Antibody variants against a GIY-YIG domain-containing protein

The target is a GIY-YIG domain-containing protein: MRKSDLSMAKYYIYVIELDPIVADHQKFRQKNPRYIKGNGCVYVGQSSRKPELRFEQHKEGYKSNKYAKVYGIRLRPDLYEKYNPIPSRKDAEEIEAMVGKELRKKGVGVWYN

The starting Fv, numbered sequentially along each chain, is: VH: QVQLQESGPGLVKPSETLSLTCTVSGFTSSFYLDHWVRQAPGKGLEWLGVIRNKGKTYYNTPFTSRLTISVDTSKNQFSLKLSSVTAADTAVYYCARIGPNNNVHWGQGTLVTVSS VL: EIVLTQSPDFQSVTPKEKVTITCRASQSVFAALHWYQQKPDQSPKLLIKHASKLESGIPSRFSGSGSGTDFTLTINSLEAEDAATYYCQQSLLRPLTFGQGTKLEIK

The predicted pose of the binder on its target:
Amino acid sequence: MRKSDLSMAKYYIYVIELDPIVADHQKFRQKNPRYIKGNGCVYVGQSSRKPELRFEQHKEGYKSNKYAKVYGIRLRPDLYEKYNPIPSRKDAEEIEAMVGKELRKKGVGVWYN
Amino acid sequence: QVQLQESGPGLVKPSETLSLTCTVSGFTSSFYLDHWVRQAPGKGLEWLGVIRNKGKTYYNTPFTSRLTISVDTSKNQFSLKLSSVTAADTAVYYCARIGPNNNVHWGQGTLVTVSS
Amino acid sequence: EIVLTQSPDFQSVTPKEKVTITCRASQSVFAALHWYQQKPDQSPKLLIKHASKLESGIPSRFSGSGSGTDFTLTINSLEAEDAATYYCQQSLLRPLTFGQGTKLEIK
């Protein structure tokens, strides 16, 4: 058992780049009225798991989001790593929403739960 | 080891079409983004466009009417065609691939001269 | 499109000195800002990704800092082989864009 696995609870936000074909999906478009074709699409999430493990969980289908599983390409740590780790779930949820909203204002297509 | 190599004619006449191919070896992931970048002699780097491994493309605005990027996944190749070239299109052309682990792999670059 | 403006355009520096190169983005790019080194007749070489992450195999005298709009590449104790042109590049929005370059020359 590694020492890091026994430490205190921490939360992480993460951003996954999506295949922009997701912007052809009606529900995705409805959530993204500001989307500008070519600006890219992402999934924004939060987890008690580190982003690398959580991305693999999505790809394998474990408690996964459909867009992240099917259309996820890669992590974008350049968009989130400065915020991690986050000591509370409430703060992680607020930062998740803040990042999602900022990206939407720039015309990026964003999905978050 | 991932390697990218550009190939194609080094001399193209004005008004003709510049055509290049990038051949990729040693890459094993099914997810990637393929880019073309160029650099005119003595100038900075200019991004031309990208193609996803499923064929969707995005081009830099000045090139939307002249540029075609395509992929042949069976040969692990992607290609650039730039139509109606002028001397201003003389440059070193680079291909690059970004994998799912955020690693970037560059080709060595190939000089294309547009001249009569 | 996001414009990246580097400073200075050119710098002549004595070996062993500290060098700083700045990059300003026309709008926030979070940490989606990368630094490349390019020597004559070579392809660009990634030094720093995500504003501050040193790429594998790059000497520790290179470092990057910043987020949002203002970024800095630092070379501590300059070596002769560091003579090159340096570019910042953003990957937040398409089109991907590069700074105009900073040519670094060794005295």

Every structure described here, and every gain, loss or tie in binding, is computed rather than measured.

Design 1. VH K56->T replaces a CDR-H2 lysine that has no lasting contact with the target. The predicted effect on binding is favorable, and the variant becomes the incumbent, the basis for further mutations. Threonine has no lasting contact either, although VH R52 now rests against target I73. The benefit may be indirect; the contacts at position 56 do not explain it.

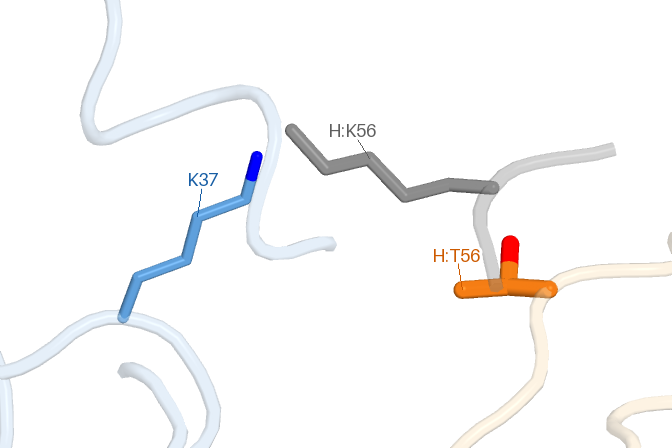
VH K56->T near target K37, with the old side chain in gray, the new in orange and the target in blue. These views use one predicted model apiece and draw its polar contacts as dashes; the discussion ignores those that don't recur across predictions.

Design 2. VL K53->Y alters a CDR-L2 lysine that only grazes target E81. The binder bearing it is predicted to engage the target less tightly than the incumbent, which stands. Tyrosine lies against E81, but this packing probably fails to replace the attraction between opposite charges.

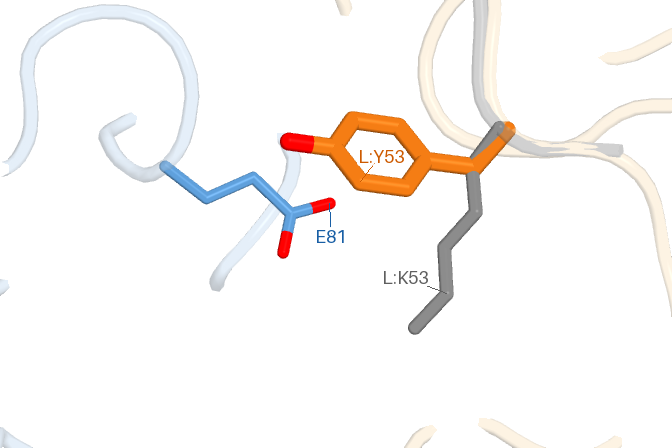
VL K53->Y beside target E81.

Design 3. VH R52->M replaces a CDR-H2 arginine that forms a salt bridge with target D19 and leans on I73. With this mutation, the binder is expected to bind much as before, and the incumbent is retained. Methionine covers target D19, P20 and I73, while VH T56 gains a hydrogen bond to D19 and VH K54 one to the backbone of target V70. These additions plausibly offset the lost salt bridge.

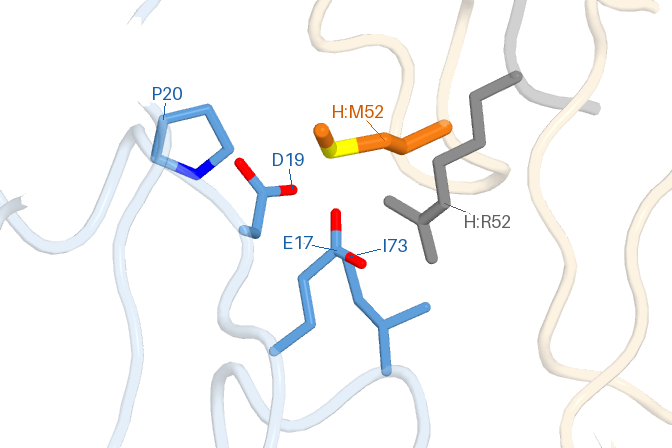
VH R52->M with target E17, D19, P20 and I73.

Design 4. VL S28->K changes a CDR-L1 serine whose backbone hydrogen-bonds to target K106. By prediction, the variant should bind far less tightly than the incumbent, and it is dropped. No reliable binding geometry emerges, so repulsion between the two lysines is only a conjecture.

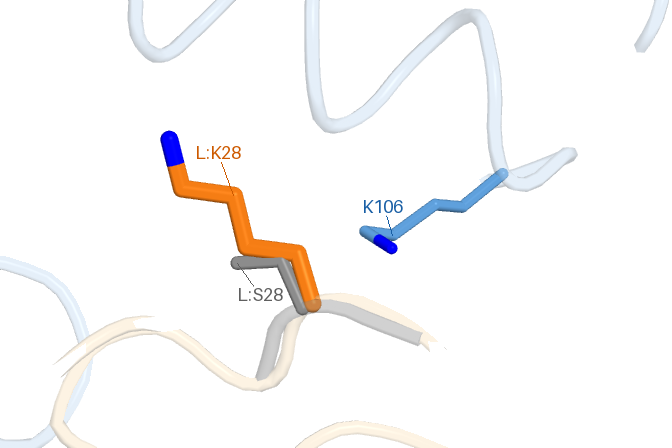
VL S28->K, laid onto the incumbent's pose, with target K106.

Design 5. VL F30->H replaces a CDR-L1 ring seated on target L79, V99 and L103. The computed effect on binding is strongly unfavorable, and F30 stays. The antibody adopts a different pose, in which histidine hydrogen-bonds to target E52. A smaller, polar ring seems unable to hold the original hydrophobic patch.

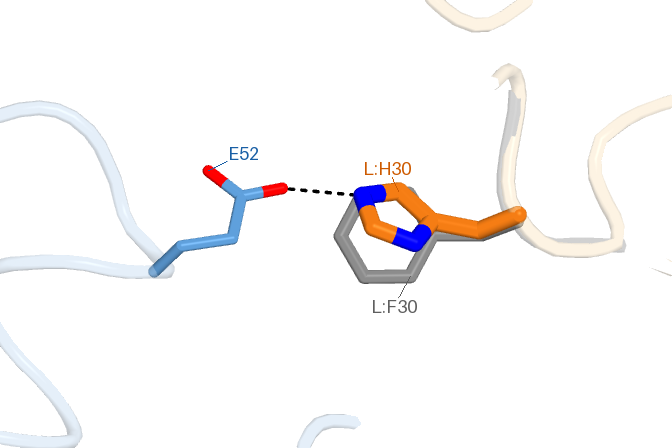
VL F30->H with target E52, the old binder laid onto the new pose.

Design 6. VH N102->V changes a CDR-H3 asparagine that hydrogen-bonds to target R74. The binder bearing it is modelled as engaging the target much less tightly than the incumbent and is set aside. Valine finds no steady partner, and VL H50 loses a hydrogen bond to target E81. The likely deficit is the amide, since valine is similar in size but has no polar side-chain atoms.

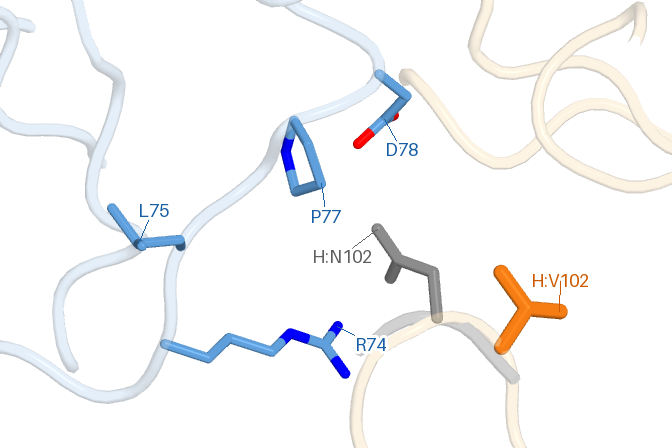
VH N102->V with target R74, L75, P77 and D78.

Design 7. VH R52->Y replaces the arginine that pairs with target D19 and touches I73. With this mutation, the binder is predicted to bind more avidly, and it becomes the incumbent. Tyrosine hydrogen-bonds to target E17 and spreads across E17, D19, P20 and I73. VH T56 now bonds to D19 and meets P20, while VH F31 moves from target R74 to K59. A broad ring with a polar tip appears to suit this mixed surface well enough to outweigh the loss of the salt bridge and of VL contacts with target V99 and E81.

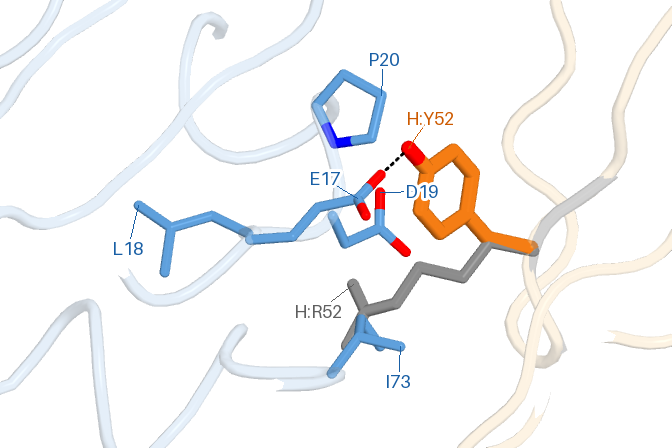
VH R52->Y with target E17, D19, P20 and I73, the old binder laid onto the new pose.

Design 8. VL A32->N alters a CDR-L1 alanine lying against target D78. The variant should, by calculation, bind far less tightly than the incumbent and is not kept. Asparagine preserves the contact and adds a hydrogen bond to D78, but VH Y52 loses its packing against target E17. The extra bulk may unsettle the wider fit at a cost that the new bond cannot repay.

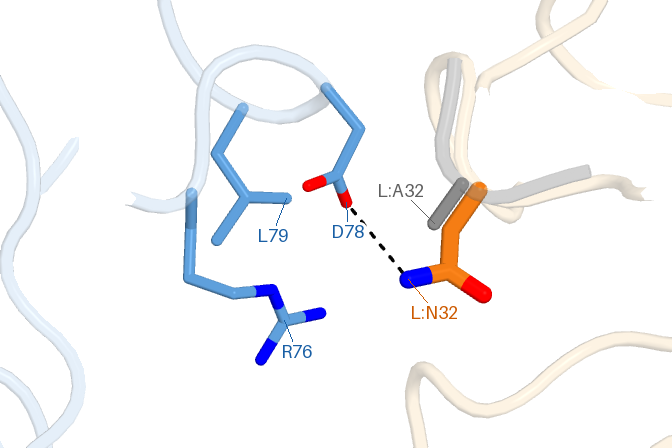
VL A32->N with target R76, D78 and L79.

Design 9. VL A32->R puts a positive charge in place of the same alanine next to target D78. The predicted effect on binding is highly unfavorable, leaving the incumbent unchanged. The model cannot place this antibody with confidence. Despite the complementary charge, arginine is probably too large for the site.

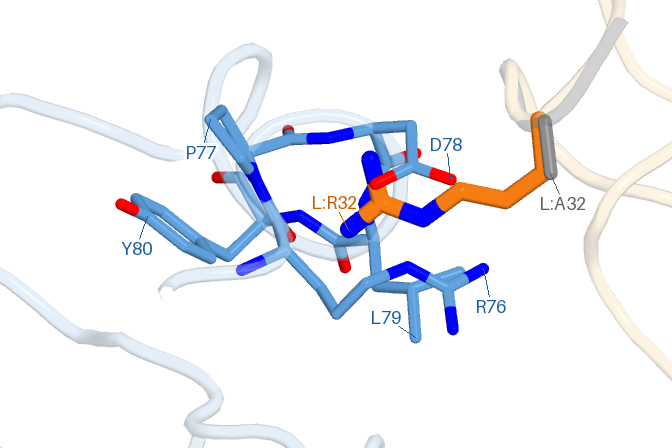
VL A32->R, laid onto the incumbent's pose, with target R76 through Y80.

Design 10. VL L92->V shortens a CDR-L3 leucine that touches target L79 and K106. The binder bearing it is expected to hold the target far less tightly than the incumbent, so leucine stays. Valine meets K106 but not L79, and VL A31 no longer packs against target D78. New contacts from VL K53 and S91 apparently cannot make up for the shorter hydrophobic reach.

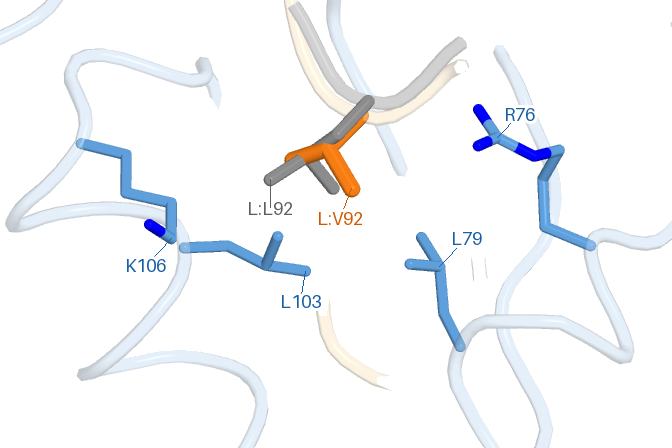
VL L92->V with target R76, L79, L103 and K106.

Design 11. VL A32->Q substitutes a flexible, neutral amide for the alanine adjoining target D78. With this mutation, the binder is computed to bind much less avidly, and alanine is retained. No dependable pose is found. Taken with asparagine and arginine, glutamine suggests that space is the constraint here.

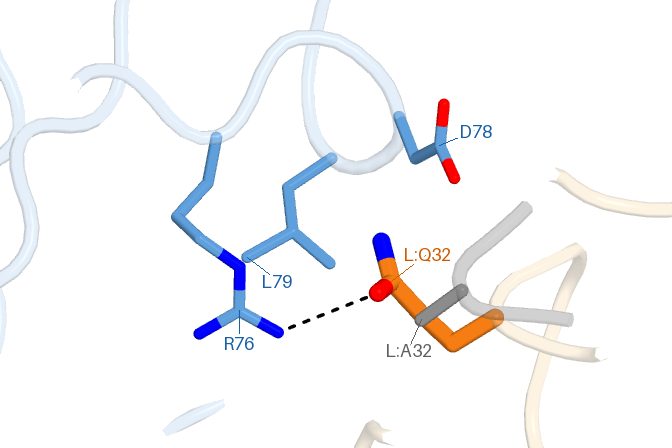
VL A32->Q with target R76, D78 and L79.

Design 12. VH I98->F replaces a CDR-H3 isoleucine resting on target R74. The variant is predicted to bind far less tightly than the incumbent and is discarded. Phenylalanine scarcely reaches R74, and VH N102 loses a hydrogen bond to the backbone of target L75, although VL H50 and S91 gain bonds elsewhere. The rigid ring may disturb the seating of CDR-H3 on this target strand.

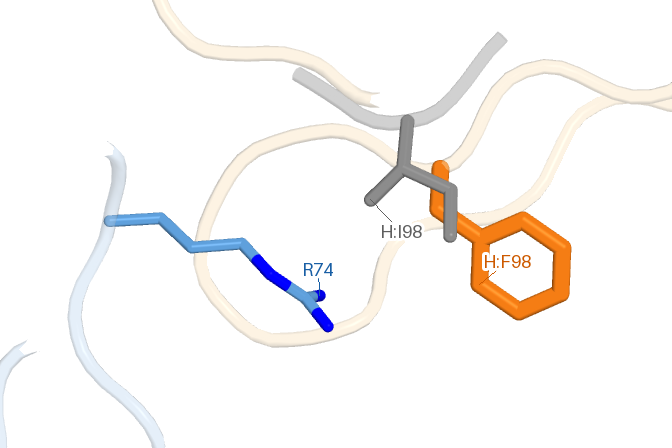
VH I98->F beside target R74.

Design 13. VL L93->D changes a CDR-L3 leucine in contact with target N39 and K106. The modelled effect on binding is strongly unfavorable, and the incumbent stands. The antibody docks differently, with aspartate just brushing target P85. The original site seems to need nonpolar packing more than a countercharge for K106.

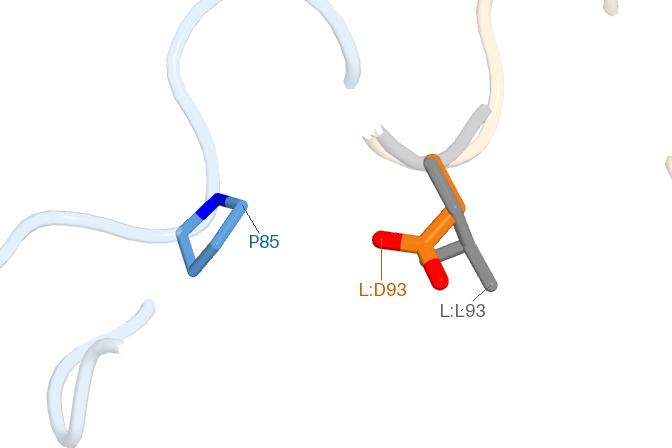
VL L93->D with target P85, the old binder laid onto the new pose.

Design 14. VL F30->E replaces the ring that now covers target L79 and L103. The binder bearing it is predicted to engage the target much less tightly than the incumbent and goes no further. Glutamate only skims target L79 and K106, and VL Q27 and S28 lose their hydrogen bonds to K106. As with histidine, a polar group is probably a poor match for these leucines.

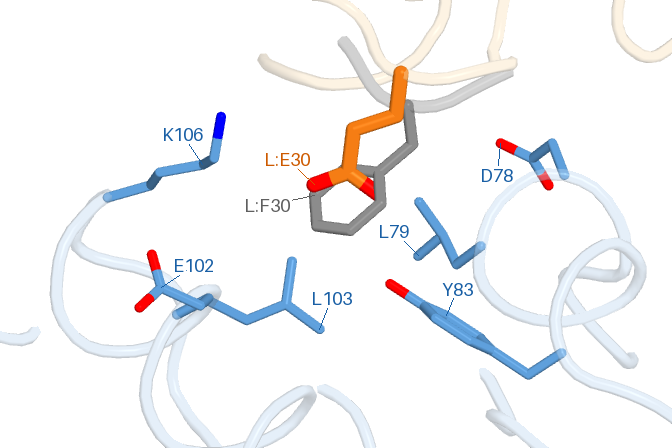
VL F30->E with target D78, L79, Y83, E102, L103 and K106.

Design 15. VH F31->L changes a CDR-H1 phenylalanine lying against target K59. With this mutation, the binder is expected to bind more avidly, and it takes over as the incumbent. Leucine keeps the K59 contact and also meets target F55. Its smaller, branched side chain may fit this helical surface more closely than a flat ring does.

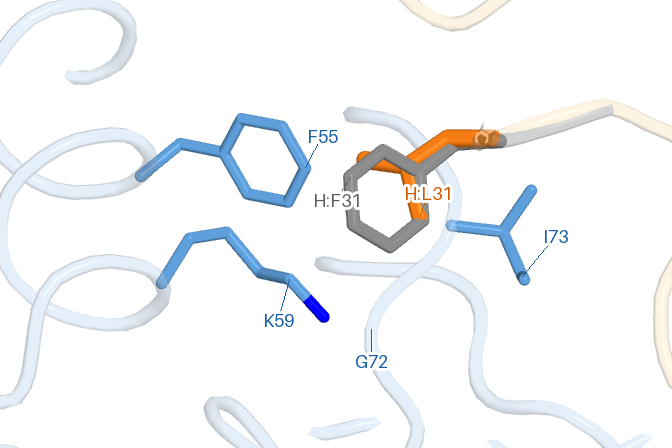
VH F31->L with target F55, K59, G72 and I73.

Design 16. VH N102->F replaces the asparagine that bonds to target R74 and the backbone of L75. According to the prediction, the variant should bind far less tightly than the incumbent, which is kept. Phenylalanine makes no lasting contact, the pose shifts, and VH L31, Y52 and K54 each lose an interaction. As with valine, the loss of the amide's hydrogen bonding is the likely cause.

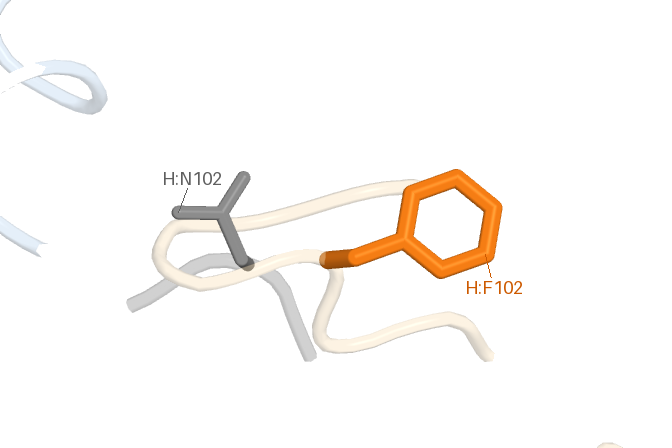
VH N102->F, the old binder laid onto the new pose.

Design 17. VH Y52->K replaces the tyrosine that bonds to target E17 and spans E17, D19, P20 and I73. The computed effect on binding is highly unfavorable, and tyrosine stays. Lysine forms a salt bridge with D19 and touches I73 but gives up E17 and P20, while VH K54 loses its bond to target V70. Across arginine, methionine, tyrosine and lysine, coverage of this patch appears to matter more than charge pairing.

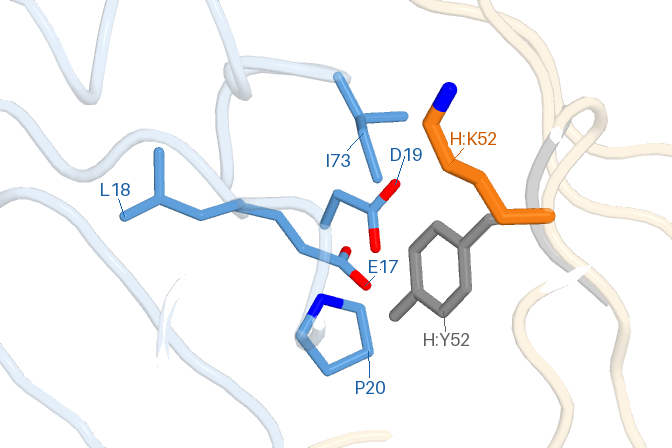
VH Y52->K with target E17, L18, D19, P20 and I73.

Design 18. VH T56->N alters the threonine that hydrogen-bonds to target D19 and rests on P20. The binder bearing it is predicted to engage the target less tightly than the incumbent and is not adopted. Asparagine retains P20 but loses the D19 bond, and VH L33, Y52 and K54 also shed contacts. Threonine's hydroxyl is probably better placed for D19 than the longer amide.

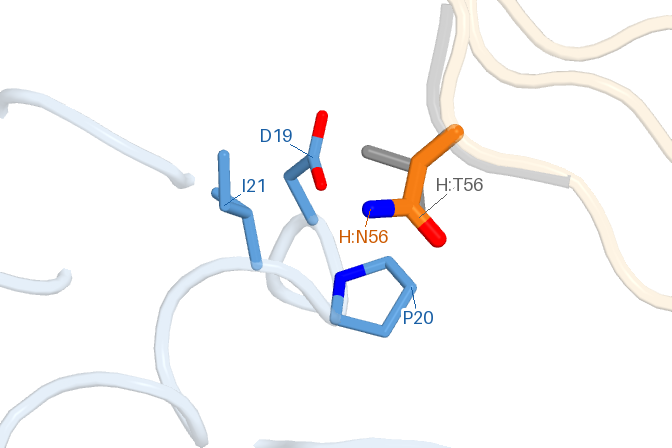
VH T56->N with target D19, P20 and I21.

The best design overall is design 15, which carries VH F31->L/R52->Y/K56->T and is predicted to bind far better than the starting Fv: VH: QVQLQESGPGLVKPSETLSLTCTVSGFTSSLYLDHWVRQAPGKGLEWLGVIYNKGTTYYNTPFTSRLTISVDTSKNQFSLKLSSVTAADTAVYYCARIGPNNNVHWGQGTLVTVSS VL: EIVLTQSPDFQSVTPKEKVTITCRASQSVFAALHWYQQKPDQSPKLLIKHASKLESGIPSRFSGSGSGTDFTLTINSLEAEDAATYYCQQSLLRPLTFGQGTKLEIK

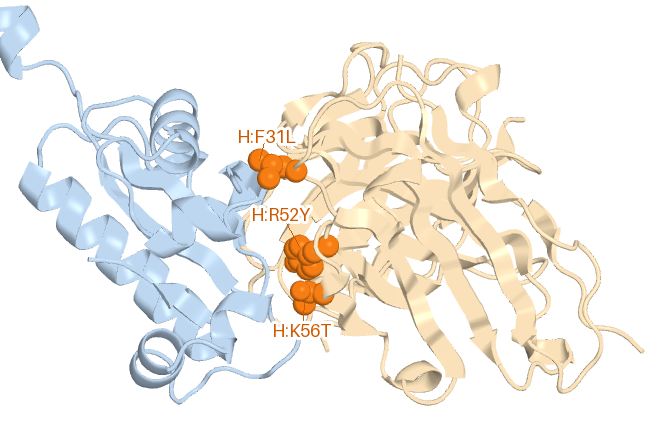
The final complex, with the target in pale blue, the binder in pale orange and the side chains that differ from the start as orange spheres.

On VH, the predictions favor close-fitting, uncharged side chains at the positions varied. Tyrosine at 52 covers target E17, D19, P20 and I73, with threonine at 56 bonding to D19 beside it. Leucine at VH 31 fits against target F55 and K59. The target strand bearing R74 and L75 is best served by the aliphatic VH I98 and the hydrogen-bonding VH N102.

On VL, they favor the starting residues. Hydrophobic F30, L92 and L93 meet the target surface around L79, L103 and K106, while VL Q27 and S28 hydrogen-bond to K106. The small VL A32 sits against target D78, and the positive VL K53 pairs with target E81.

The same predictions argue against polar replacements at VL 30 and 93, a shorter side chain at VL 92, tyrosine at VL 53, added bulk at VL 32 or VH 98, and nonpolar residues at VH 102. Lysine is disfavored at VL 28, VH 52 and VH 56. On this target, a nearby opposite charge is a poor reason to give up a side chain that already fits.